The target was a glutaredoxin family protein from Bacilli.

Target sequence: MKVLFYTKDHCSLCDDAMAFLYMLERDFHFDIEERDIYTNDTWLAEYQLRIPVVEVNGEQLDCEGMSYEALADLLKRAAHE

Starting antibody Fv, with heavy (H:) and light (L:) chains each numbered sequentially: VH: QVQLVQSGAEVKKPGASVKVSCKGSGYIFTRHLIHWVRQAPGQRLEWIGEIFLLNLSAKYNQKFKGRVTLTVDISASTAYMELSSLRSEDTAVYYCARQDLKRPIIPGSIWGQGTLVTVSS VL: DVVMTQSPLSLPVTPGEPASISCRSSQSLKGFRGDYYLNWYLQKPGQSPQLLIYGASNRFSGVPDRFSGSGSGTDFTLKISRVEAEDVGVYYCMQSKHVPLTFGQGTKVEIK

A model of the two together, with the target as the first chain:
């Protein structure tokens, strides 16, 4: 599966989400596309108040819902299709 | 400078338990893994398990089959490894190692000095 | 478990000469960001392991540039361009992708 990760530099919550993805790689098989929102005006407009955002198969998990368990559940659903 | 200081050498009888401590130098552990690794005399390094300090979840090498428990006292910046039902083949030097889960992902790069655990009857 | 196989297991070297150590894994070590979770440690006599190389080819901070790593997939190599007396010890490759994390047998490098 492909994981889209909307992020920026100097973002502690983004660093936490990346640490979760590293730990979840032990349990799930996925590739990641990192998207620095400051390199694209559309991403900045959409995500600047929501980062970190993880998206898999069109389903998003943002900073308000981000936890290890929430991210694991997202990946588990995606692994089931 | 970050250091990991482990508890001193232990001599145990078979069937006993041992708890080895690993104290960090007063730094925040939140995005860290603490790994535990052992080395029996003349043998390769063997990974025991890891504990993720953000959520206190642990993963274990199944070789130890529930005999190992990893814990952390965050307020004391100290990780613990407890190994129960000791056998003579558990005689080894036990190491803790810290991994910082930042990008780029670098494996355990800060190691404790090791704790010799001797199990003999 | 992922088996890590090192060769050679013993490597006597004359100071100033190159050394090369191979490591093969039983499974791919490619991570989700496309890098390899293959790492090299040196354990000097009586000391804790110290990290030399991570991600197959990246020198850890403070590691001399005579150390280099290469490889991909399941085949990896550590090279020391010019062995010095302080380089003696046991070299381990370690994979950090699959639980349990596993080490190679070790390669004892010594001055002959």
């Amino acid at each position: 599966m492909k994981v889209l990760f909307y992020t920026k530099d100097h973002c502690s919550l983004c660093d936490d989400a990346m640490a979760f993805l590293y730990m979840l790689e032990r349990d799930f098989h996925f590739d990641i596309e990192e998207r620095d929102i400051y390199t694209n005006d559309t991403w900045l407009a959409e995500y600047q108040l929501r980062i970190p955002v993880v998206e898999v198969n069109g389903e998003q998990l943002d900073c308000e819902g981000m936890s290890y368990e929430a991210l694991a559940d997202l990946l588990k659903r995606a692994a089931h299709e | 400078q970050v250091q990991l200081v482990q508890s001193g050498a232990e001599v145990k009888k078979p069937g006993a338990s041992v708890k080895v401590s690993c104290k960090g130098s007063g730094y925040i552990f939140t995005r860290h893994l603490i790994h535990w690794v052992r080395q029996a005399p003349g043998q390769r390094l063997e990974w025991i398990g890891e504990i993720f300090l953000l959520n206190l979840s642990a993963k274990y090498n199944q070789k130890f089959k529930g005999r190992v428990t990893l814990t952390v006292d965050i307020s004391a910046s100290t990780a613990y490894m407890e190994l129960s039902s000791l056998r003579s083949e558990d005689t080894a030097v036990y190491y803790c190692a810290r991994q910082d889960l930042k990008r780029p992902i670098i494996p355990g790069s800060i190691w404790g000095q090791g704790t010799l655990v001797t199990v003999s009857s | 478990d992922v088996v890590m196989t090192q060769s050679p297991l013993s490597l006597p070297v004359t100071p100033g000469e190159p050394a090369s150590i191979s490591c093969r894994s039983s499974q791919s070590l490619k991570g989700f960001r496309g890098d390899y979770y293959l790492n090299w440690y040196l354990q000097k006599p009586g000391q804790s392991p110290q990290l030399l190389i991570y991600g197959a080819s990246n020198r850890f901070s403070g590691v001399p540039d005579r150390f280099s790593g290469s490889g991909s997939g399941t085949d990896f190599t550590l090279k020391i361009s010019r062995v010095e007396a302080e380089d003696v010890g046991v070299y381990y490759c370690m994979q950090s992708k699959h639980v349990p994390l596993t080490f190679g047998q070790g390669t004892k490098v010594e001055i002959k």

All structures, and all effects of changes on binding, were computed rather than measured.

## Trial 1: L:Lys97

The first change was L:lysine 97 to arginine, in CDR-L3, where the lysine only grazed the target's Glu25 and Arg26 (target residues carry no prefix). It was predicted to be tolerated, without a gain, and was not kept. The arginine formed a salt bridge with Glu25 and hydrogen-bonded to its backbone, but these contacts apparently added little.

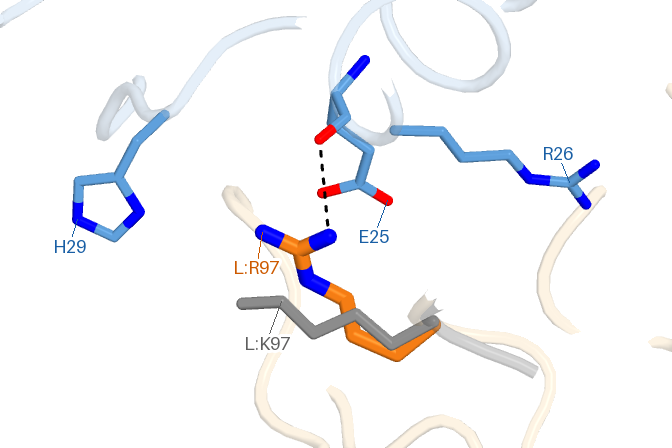
L:lysine 97 to arginine near Glu25, Arg26 and His29, with the old side chain gray, the new one orange and target residues blue. Throughout, dashed lines are the polar contacts of just the one model drawn; the description keeps to bonds found in a majority of the models.

## Trial 2: Three light-chain positions

L:glycine 31 to serine and L:leucine 101 to phenylalanine accompanied L:lysine 97 to arginine. The old residues only brushed Glu25, Arg26 or both. Predicted binding was stronger, and this became the best design so far. L:Arg97 again paired with Glu25, L:Phe101 lay against Arg26, and L:Ser31 stayed peripheral. Nearby, L:Asp35 gained a hydrogen bond to Tyr22. Since the arginine alone had been neutral, the gain probably required at least one of its companions.

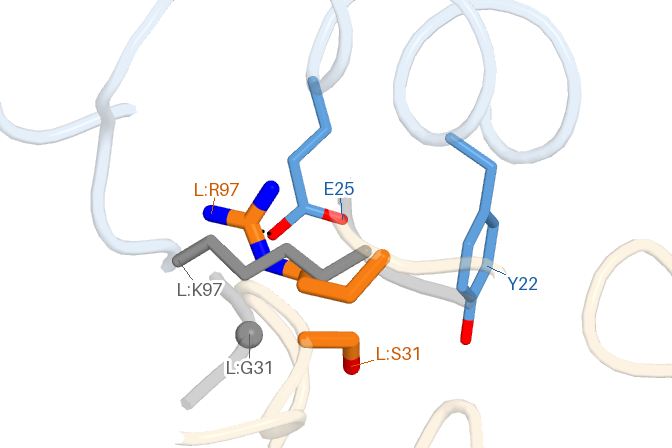
L:lysine 97 to arginine and L:glycine 31 to serine, beside Tyr22 and Glu25.

## Trial 3: H:Arg31

H:arginine 31 to leucine replaced a CDR-H1 residue that had initially paired with Asp15 and Asp16 but by now had no stable contact. The predicted effect was positive, and the change was kept. The leucine rested against Asp16 and Phe20, suggesting that a compact hydrophobic group suited this helical surface better than a long, flexible cation.

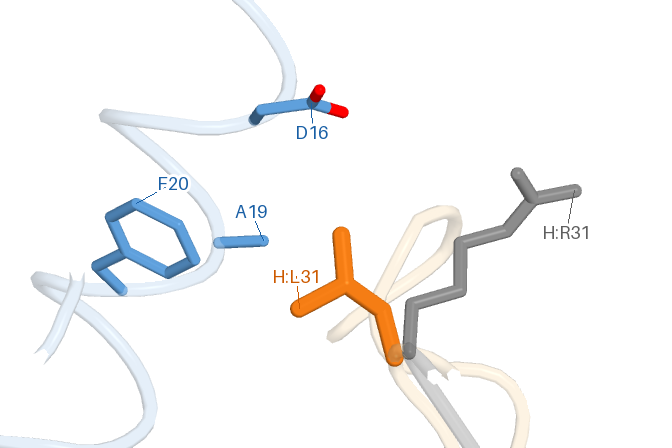
H:arginine 31 to leucine, with Asp16, Ala19 and Phe20.

## Trial 4: Around Arg26 and Tyr22

This trial combined H:glutamate 50 to lysine, H:isoleucine 105 to tryptophan and L:arginine 33 to glycine. The glutamate had formed a salt bridge with Arg26, and the isoleucine had touched Tyr22. The arginine had lain along Met18 and Tyr22 and paired with Glu34. Predicted binding was far weaker, and the set was dropped. The variant could not be placed reliably on the target, but removing two salt bridges and putting a positive charge beside Arg26 were plausible causes.

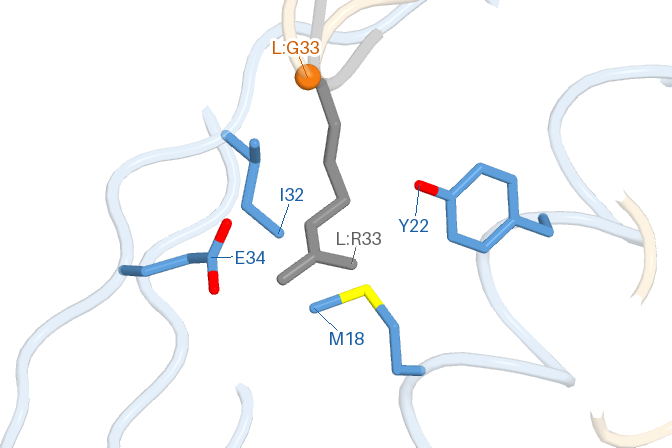
L:arginine 33 to glycine, overlaid on the earlier pose near Met18, Tyr22, Ile32 and Glu34.

## Trial 5: L:Ser31

L:serine 31 to asparagine altered a residue at the fringe of Tyr22 and Glu25. Predicted binding was about the same, so serine stayed. The asparagine was equally peripheral, which probably explained the tolerance, although L:Tyr37 lost its hydrogen bond to Glu25.

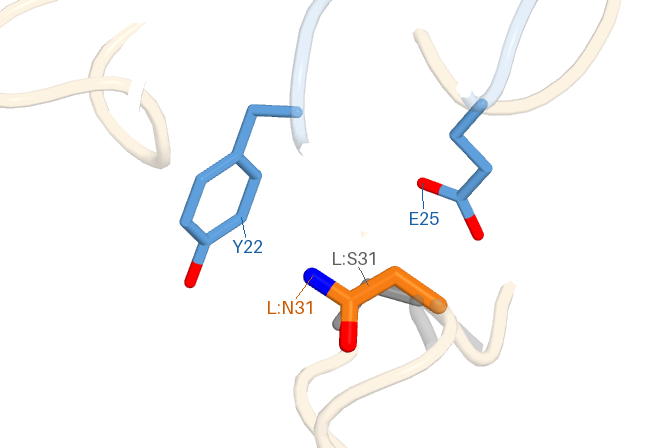
L:serine 31 to asparagine, near Tyr22 and Glu25.

## Trial 6: CDR-H3 and CDR-L1

The changes were H:leucine 101 to isoleucine, H:proline 104 to glycine and L:aspartate 35 to isoleucine. The leucine had contacted Met23, and the other two Tyr22. The combination was predicted to be damaging and was discarded. H:Ile101 reached Ala19 as well as Met23, but Tyr22 lost the proline's packing and the aspartate's hydrogen bond. A looser hold on that tyrosine may have been responsible.

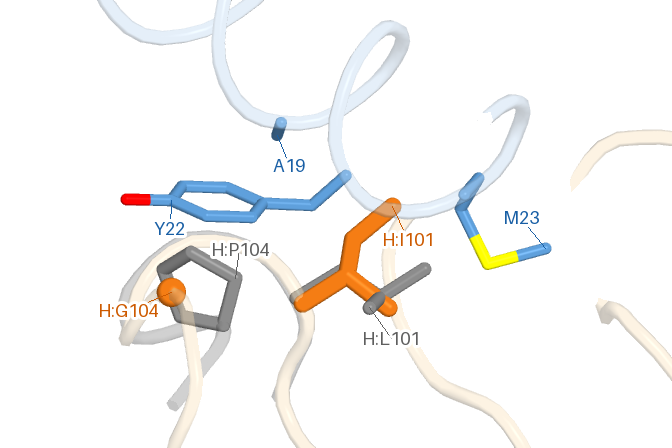
H:leucine 101 to isoleucine and H:proline 104 to glycine, with Ala19, Tyr22 and Met23.

## Trial 7: Earlier light-chain residues

L:serine 31 to glycine, L:arginine 97 to lysine and L:phenylalanine 101 to leucine reversed trial 2. The serine had been marginal, while the arginine had engaged Glu25 and the phenylalanine Arg26. The predicted effect was neutral, and the best design so far stood. All three restored residues made only glancing contact. The earlier changes thus seemed dispensable once H:Leu31 was present, for reasons the contacts did not reveal.

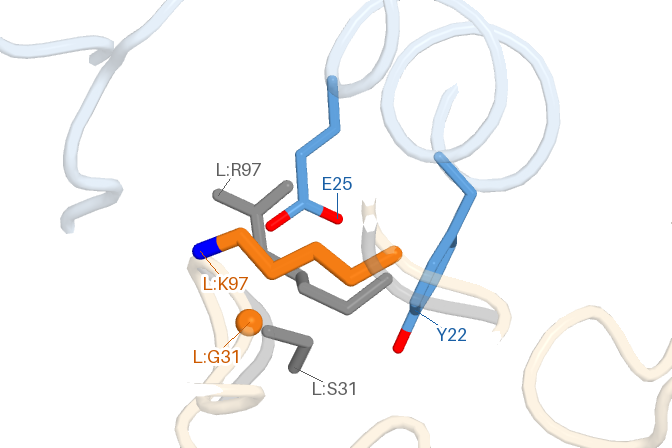
L:arginine 97 to lysine and L:serine 31 to glycine, beside Tyr22 and Glu25.

## Trial 8: CDR-H2 and CDR-H3

H:glutamate 50 to tyrosine came with H:phenylalanine 52 to glutamine and H:leucine 101 to isoleucine. The glutamate had paired with Arg26, the phenylalanine had covered Met23 and Tyr68, and the leucine had touched Met23. Predicted binding was weaker, and none was retained. H:Ile101 still met Met23, but H:Gln52 did not, and H:Tyr50 could not supply the salt bridge. The losses apparently outweighed new hydrogen bonds elsewhere.

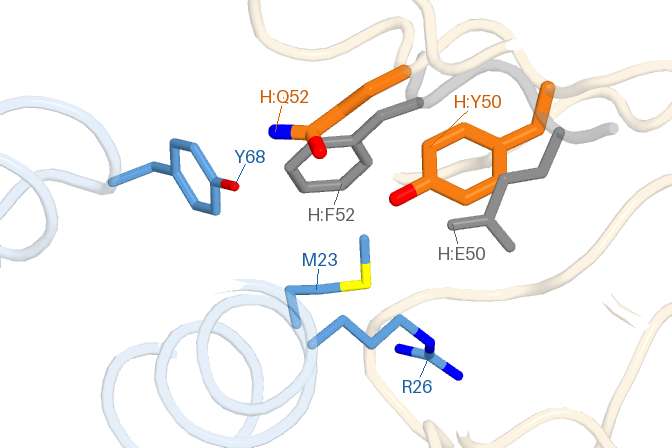
H:phenylalanine 52 to glutamine and H:glutamate 50 to tyrosine, with Met23, Arg26 and Tyr68.

## Trial 9: H:Phe52

On its own, H:phenylalanine 52 to leucine replaced the ring spanning Met23 and Tyr68. The predicted effect was negative, so phenylalanine remained. Like glutamine before it, leucine reached only Tyr68. Hydrophobicity alone seemed insufficient without the ring's size and shape.

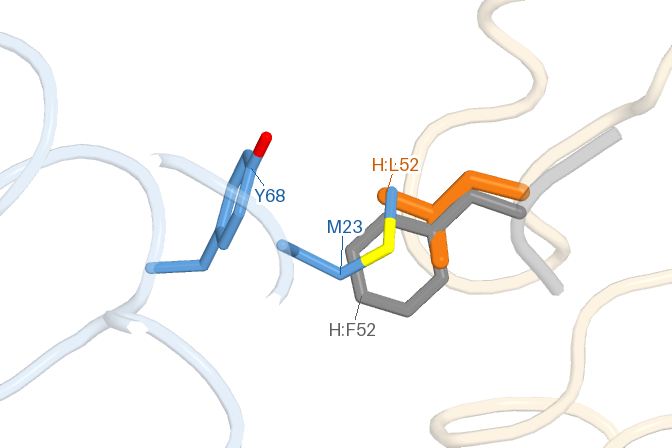
H:phenylalanine 52 to leucine, near Met23 and Tyr68.

## Trial 10: Neighbors of Tyr22

This trial made the changes H:proline 104 to glutamine, L:arginine 33 to threonine and L:aspartate 35 to glycine. All three old residues had contacted Tyr22, and the arginine also Met18 and Glu34. Predicted binding weakened, and the set was rejected. L:Thr33 touched Ile32, while the other two found no lasting partner. New CDR-H3 contacts with Tyr22 probably could not make up for the lost packing, hydrogen bonds and salt bridge.

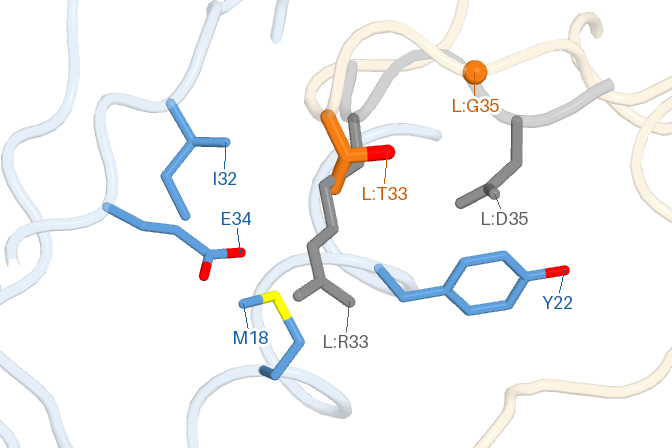
L:arginine 33 to threonine and L:aspartate 35 to glycine, with Met18, Tyr22, Ile32 and Glu34.

## Trial 11: H:Ile105, H:Pro107 and L:Asp35

H:isoleucine 105 to leucine, H:proline 107 to valine and L:aspartate 35 to glutamate were made together. The isoleucine had leaned on Tyr22, the aspartate had hydrogen-bonded to it, and the proline had no regular contact. The set was predicted to be advantageous and was carried forward. L:Glu35 kept the hydrogen bond and added packing against Tyr22, while H:Gln99 gained a hydrogen bond to Arg26. Neither new heavy-chain residue consistently touched the target. Glutamate's longer reach or a reshaped CDR-H3 could have helped.

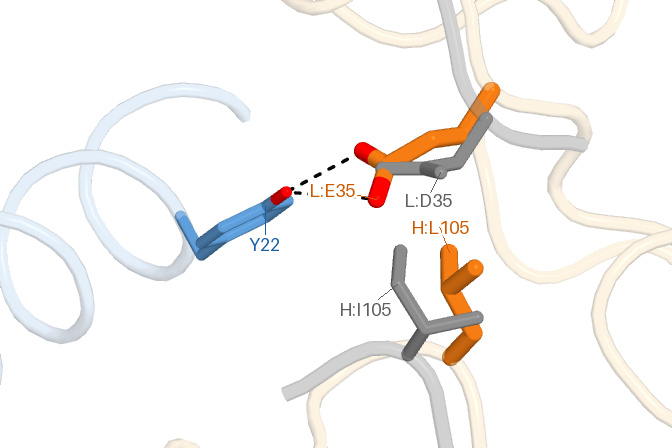
L:aspartate 35 to glutamate and H:isoleucine 105 to leucine, beside Tyr22.

## Trial 12: L:Arg33

L:arginine 33 to tryptophan exchanged the side chain linking Met18, Tyr22 and Glu34. The predicted effect was strongly negative, and arginine stayed. Tryptophan retained only packing with Tyr22, and L:Glu35 lost its hold on that residue. The rigid, uncharged ring apparently could not replace arginine's mix of reach, hydrogen bonding and charge.

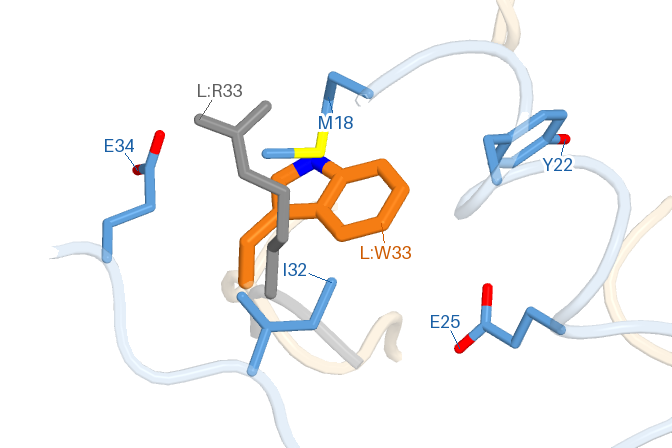
L:arginine 33 to tryptophan, among Met18, Tyr22, Glu25, Ile32 and Glu34.

## Trial 13: CDR-H2 and CDR-L3

Next came H:leucine 54 to methionine, H:asparagine 55 to arginine and L:phenylalanine 101 to glutamine. The leucine had rested on Tyr68, the asparagine had skimmed Tyr68 and Glu69, and the phenylalanine by now only grazed Arg26. Predicted binding was weaker, and the changes were dropped. H:Met54 added contact with Phe20, H:Arg55 formed a salt bridge with Glu69, and L:Gln101 remained marginal. These contacts did not explain the result, though losing the hydrogen bond from H:Gln99 to Arg26 may have contributed.

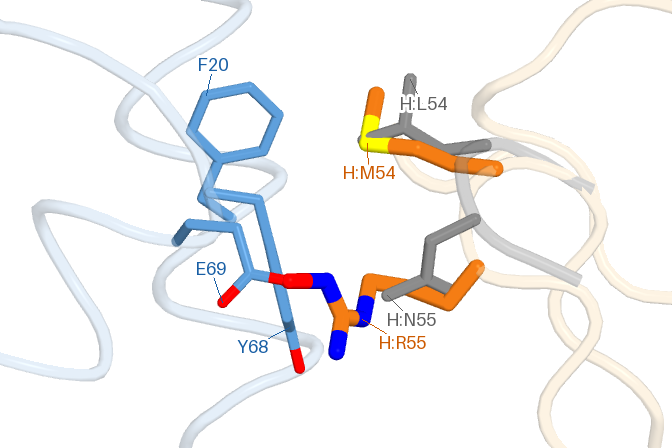
H:asparagine 55 to arginine and H:leucine 54 to methionine, with Phe20, Tyr68 and Glu69.

## Trial 14: Three loops

H:asparagine 55 to aspartate and H:glutamine 99 to arginine joined L:phenylalanine 32 to tyrosine. The asparagine had been peripheral, and the glutamine had bonded to Arg26. The phenylalanine had nestled between a target helix (Met18, Leu21, Tyr22, Glu25) and strand (Phe30, Ile32). The trio was predicted to be severely damaging and was not adopted. H:Asp55 stayed peripheral, H:Arg99 had no stable contact, and L:Tyr32 lost Leu21. A hydroxyl in a largely hydrophobic pocket and a positive charge near Arg26 were both possible causes.

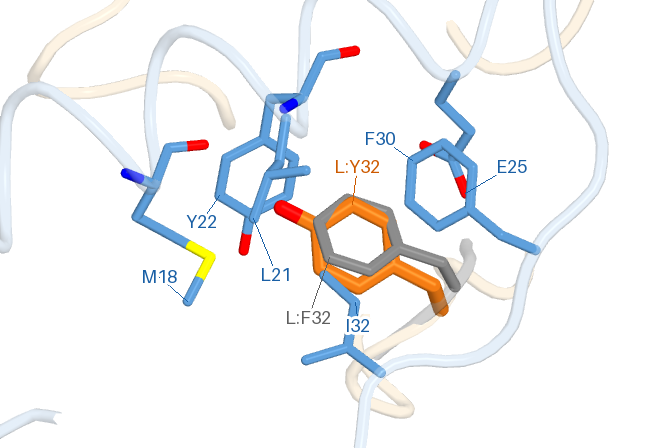
L:phenylalanine 32 to tyrosine, among Met18, Leu21, Tyr22, Glu25, Phe30 and Ile32.

## Trial 15: CDR-L1

The changes were L:serine 31 to arginine, L:arginine 33 to tyrosine and L:tyrosine 37 to methionine. The serine had brushed Glu25, the tyrosine had hydrogen-bonded to it, and the arginine had engaged Met18, Tyr22 and Glu34. The predicted effect was negative, leaving the best design so far in place. L:Arg31 paired with Glu25, L:Tyr33 bonded to the backbone of Ile32 and Glu34, and L:Met37 touched Tyr22. However, the Glu34 salt bridge vanished and L:Phe32 lost Met18 and Leu21, suggesting a less well seated loop.

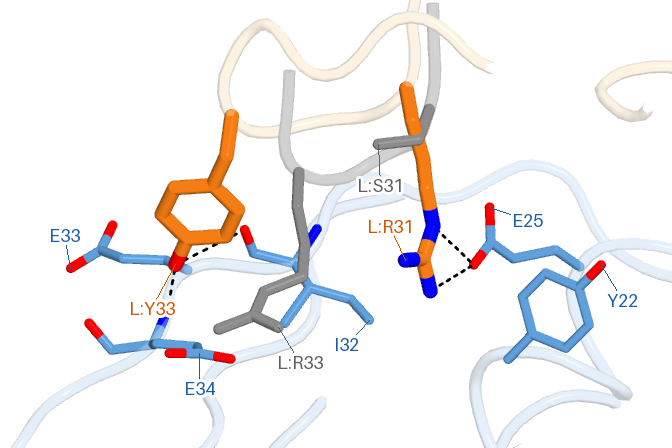
L:arginine 33 to tyrosine and L:serine 31 to arginine near Tyr22, Glu25, Ile32, Glu33 and Glu34, with the old binder overlaid on the new pose.

## Trial 16: L:Phe32

L:phenylalanine 32 to threonine replaced the ring lying between the target's helix and strand. Predicted binding was much weaker, and the change was rejected. Threonine kept contact with Glu25, Phe30 and Ile32 and added a backbone hydrogen bond, but lost Met18, Leu21 and Tyr22. It was probably too small and polar to fill the pocket.

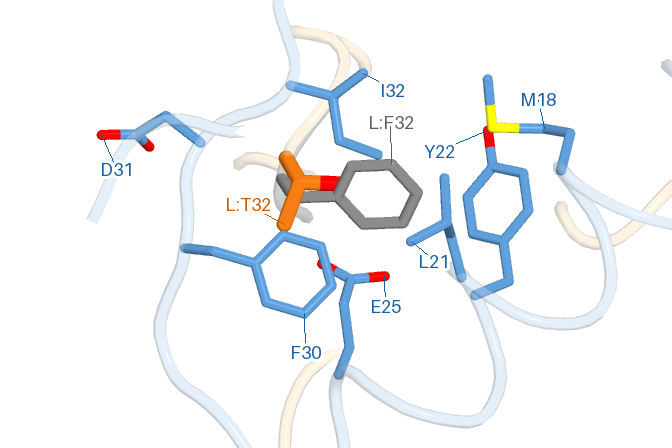
L:phenylalanine 32 to threonine, among Met18, Leu21, Tyr22, Glu25, Phe30 and Ile32.

## What the predictions favored

The best design overall came from trial 11 and also carried the changes of trials 2 and 3. Its predicted binding was far stronger than the starting design's, with a confidently modelled interface.

Final sequence: VH: QVQLVQSGAEVKKPGASVKVSCKGSGYIFTLHLIHWVRQAPGQRLEWIGEIFLLNLSAKYNQKFKGRVTLTVDISASTAYMELSSLRSEDTAVYYCARQDLKRPLIVGSIWGQGTLVTVSS VL: DVVMTQSPLSLPVTPGEPASISCRSSQSLKSFRGEYYLNWYLQKPGQSPQLLIYGASNRFSGVPDRFSGSGSGTDFTLKISRVEAEDVGVYYCMQSRHVPFTFGQGTKVEIK

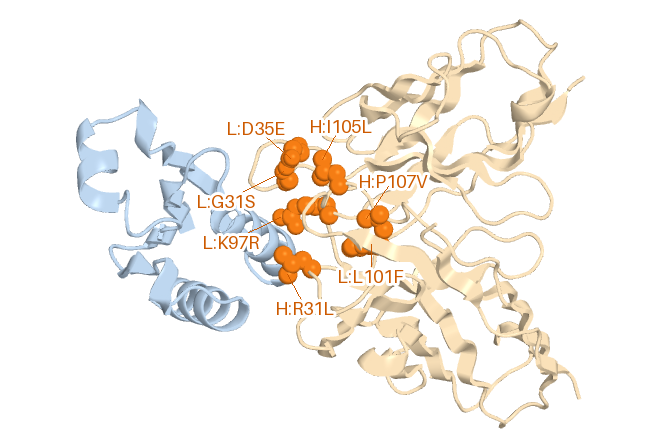
The final complex, with the target pale blue, the binder pale orange and side chains differing from the start as orange spheres.

The predictions most clearly favored L:Phe32 in the pocket between helix and strand, and L:Arg33 reaching across Tyr22 to Glu34. They also favored hydrophobic H:Leu31 against Phe20 and aromatic H:Phe52 across Met23 and Tyr68. Support for the polar partners came only from combined changes: H:Glu50 and H:Gln99 for Arg26, L:Glu35 for Tyr22, and L:Tyr37 for Glu25. Positions L:31 and L:97 were more permissive.

The predictions argued against smaller side chains at L:32 or H:52, against giving up the arginine at L:33 and, less certainly, against positive charge at H:50 or H:99 beside Arg26. An added salt bridge at the edge was no assurance of stronger predicted binding.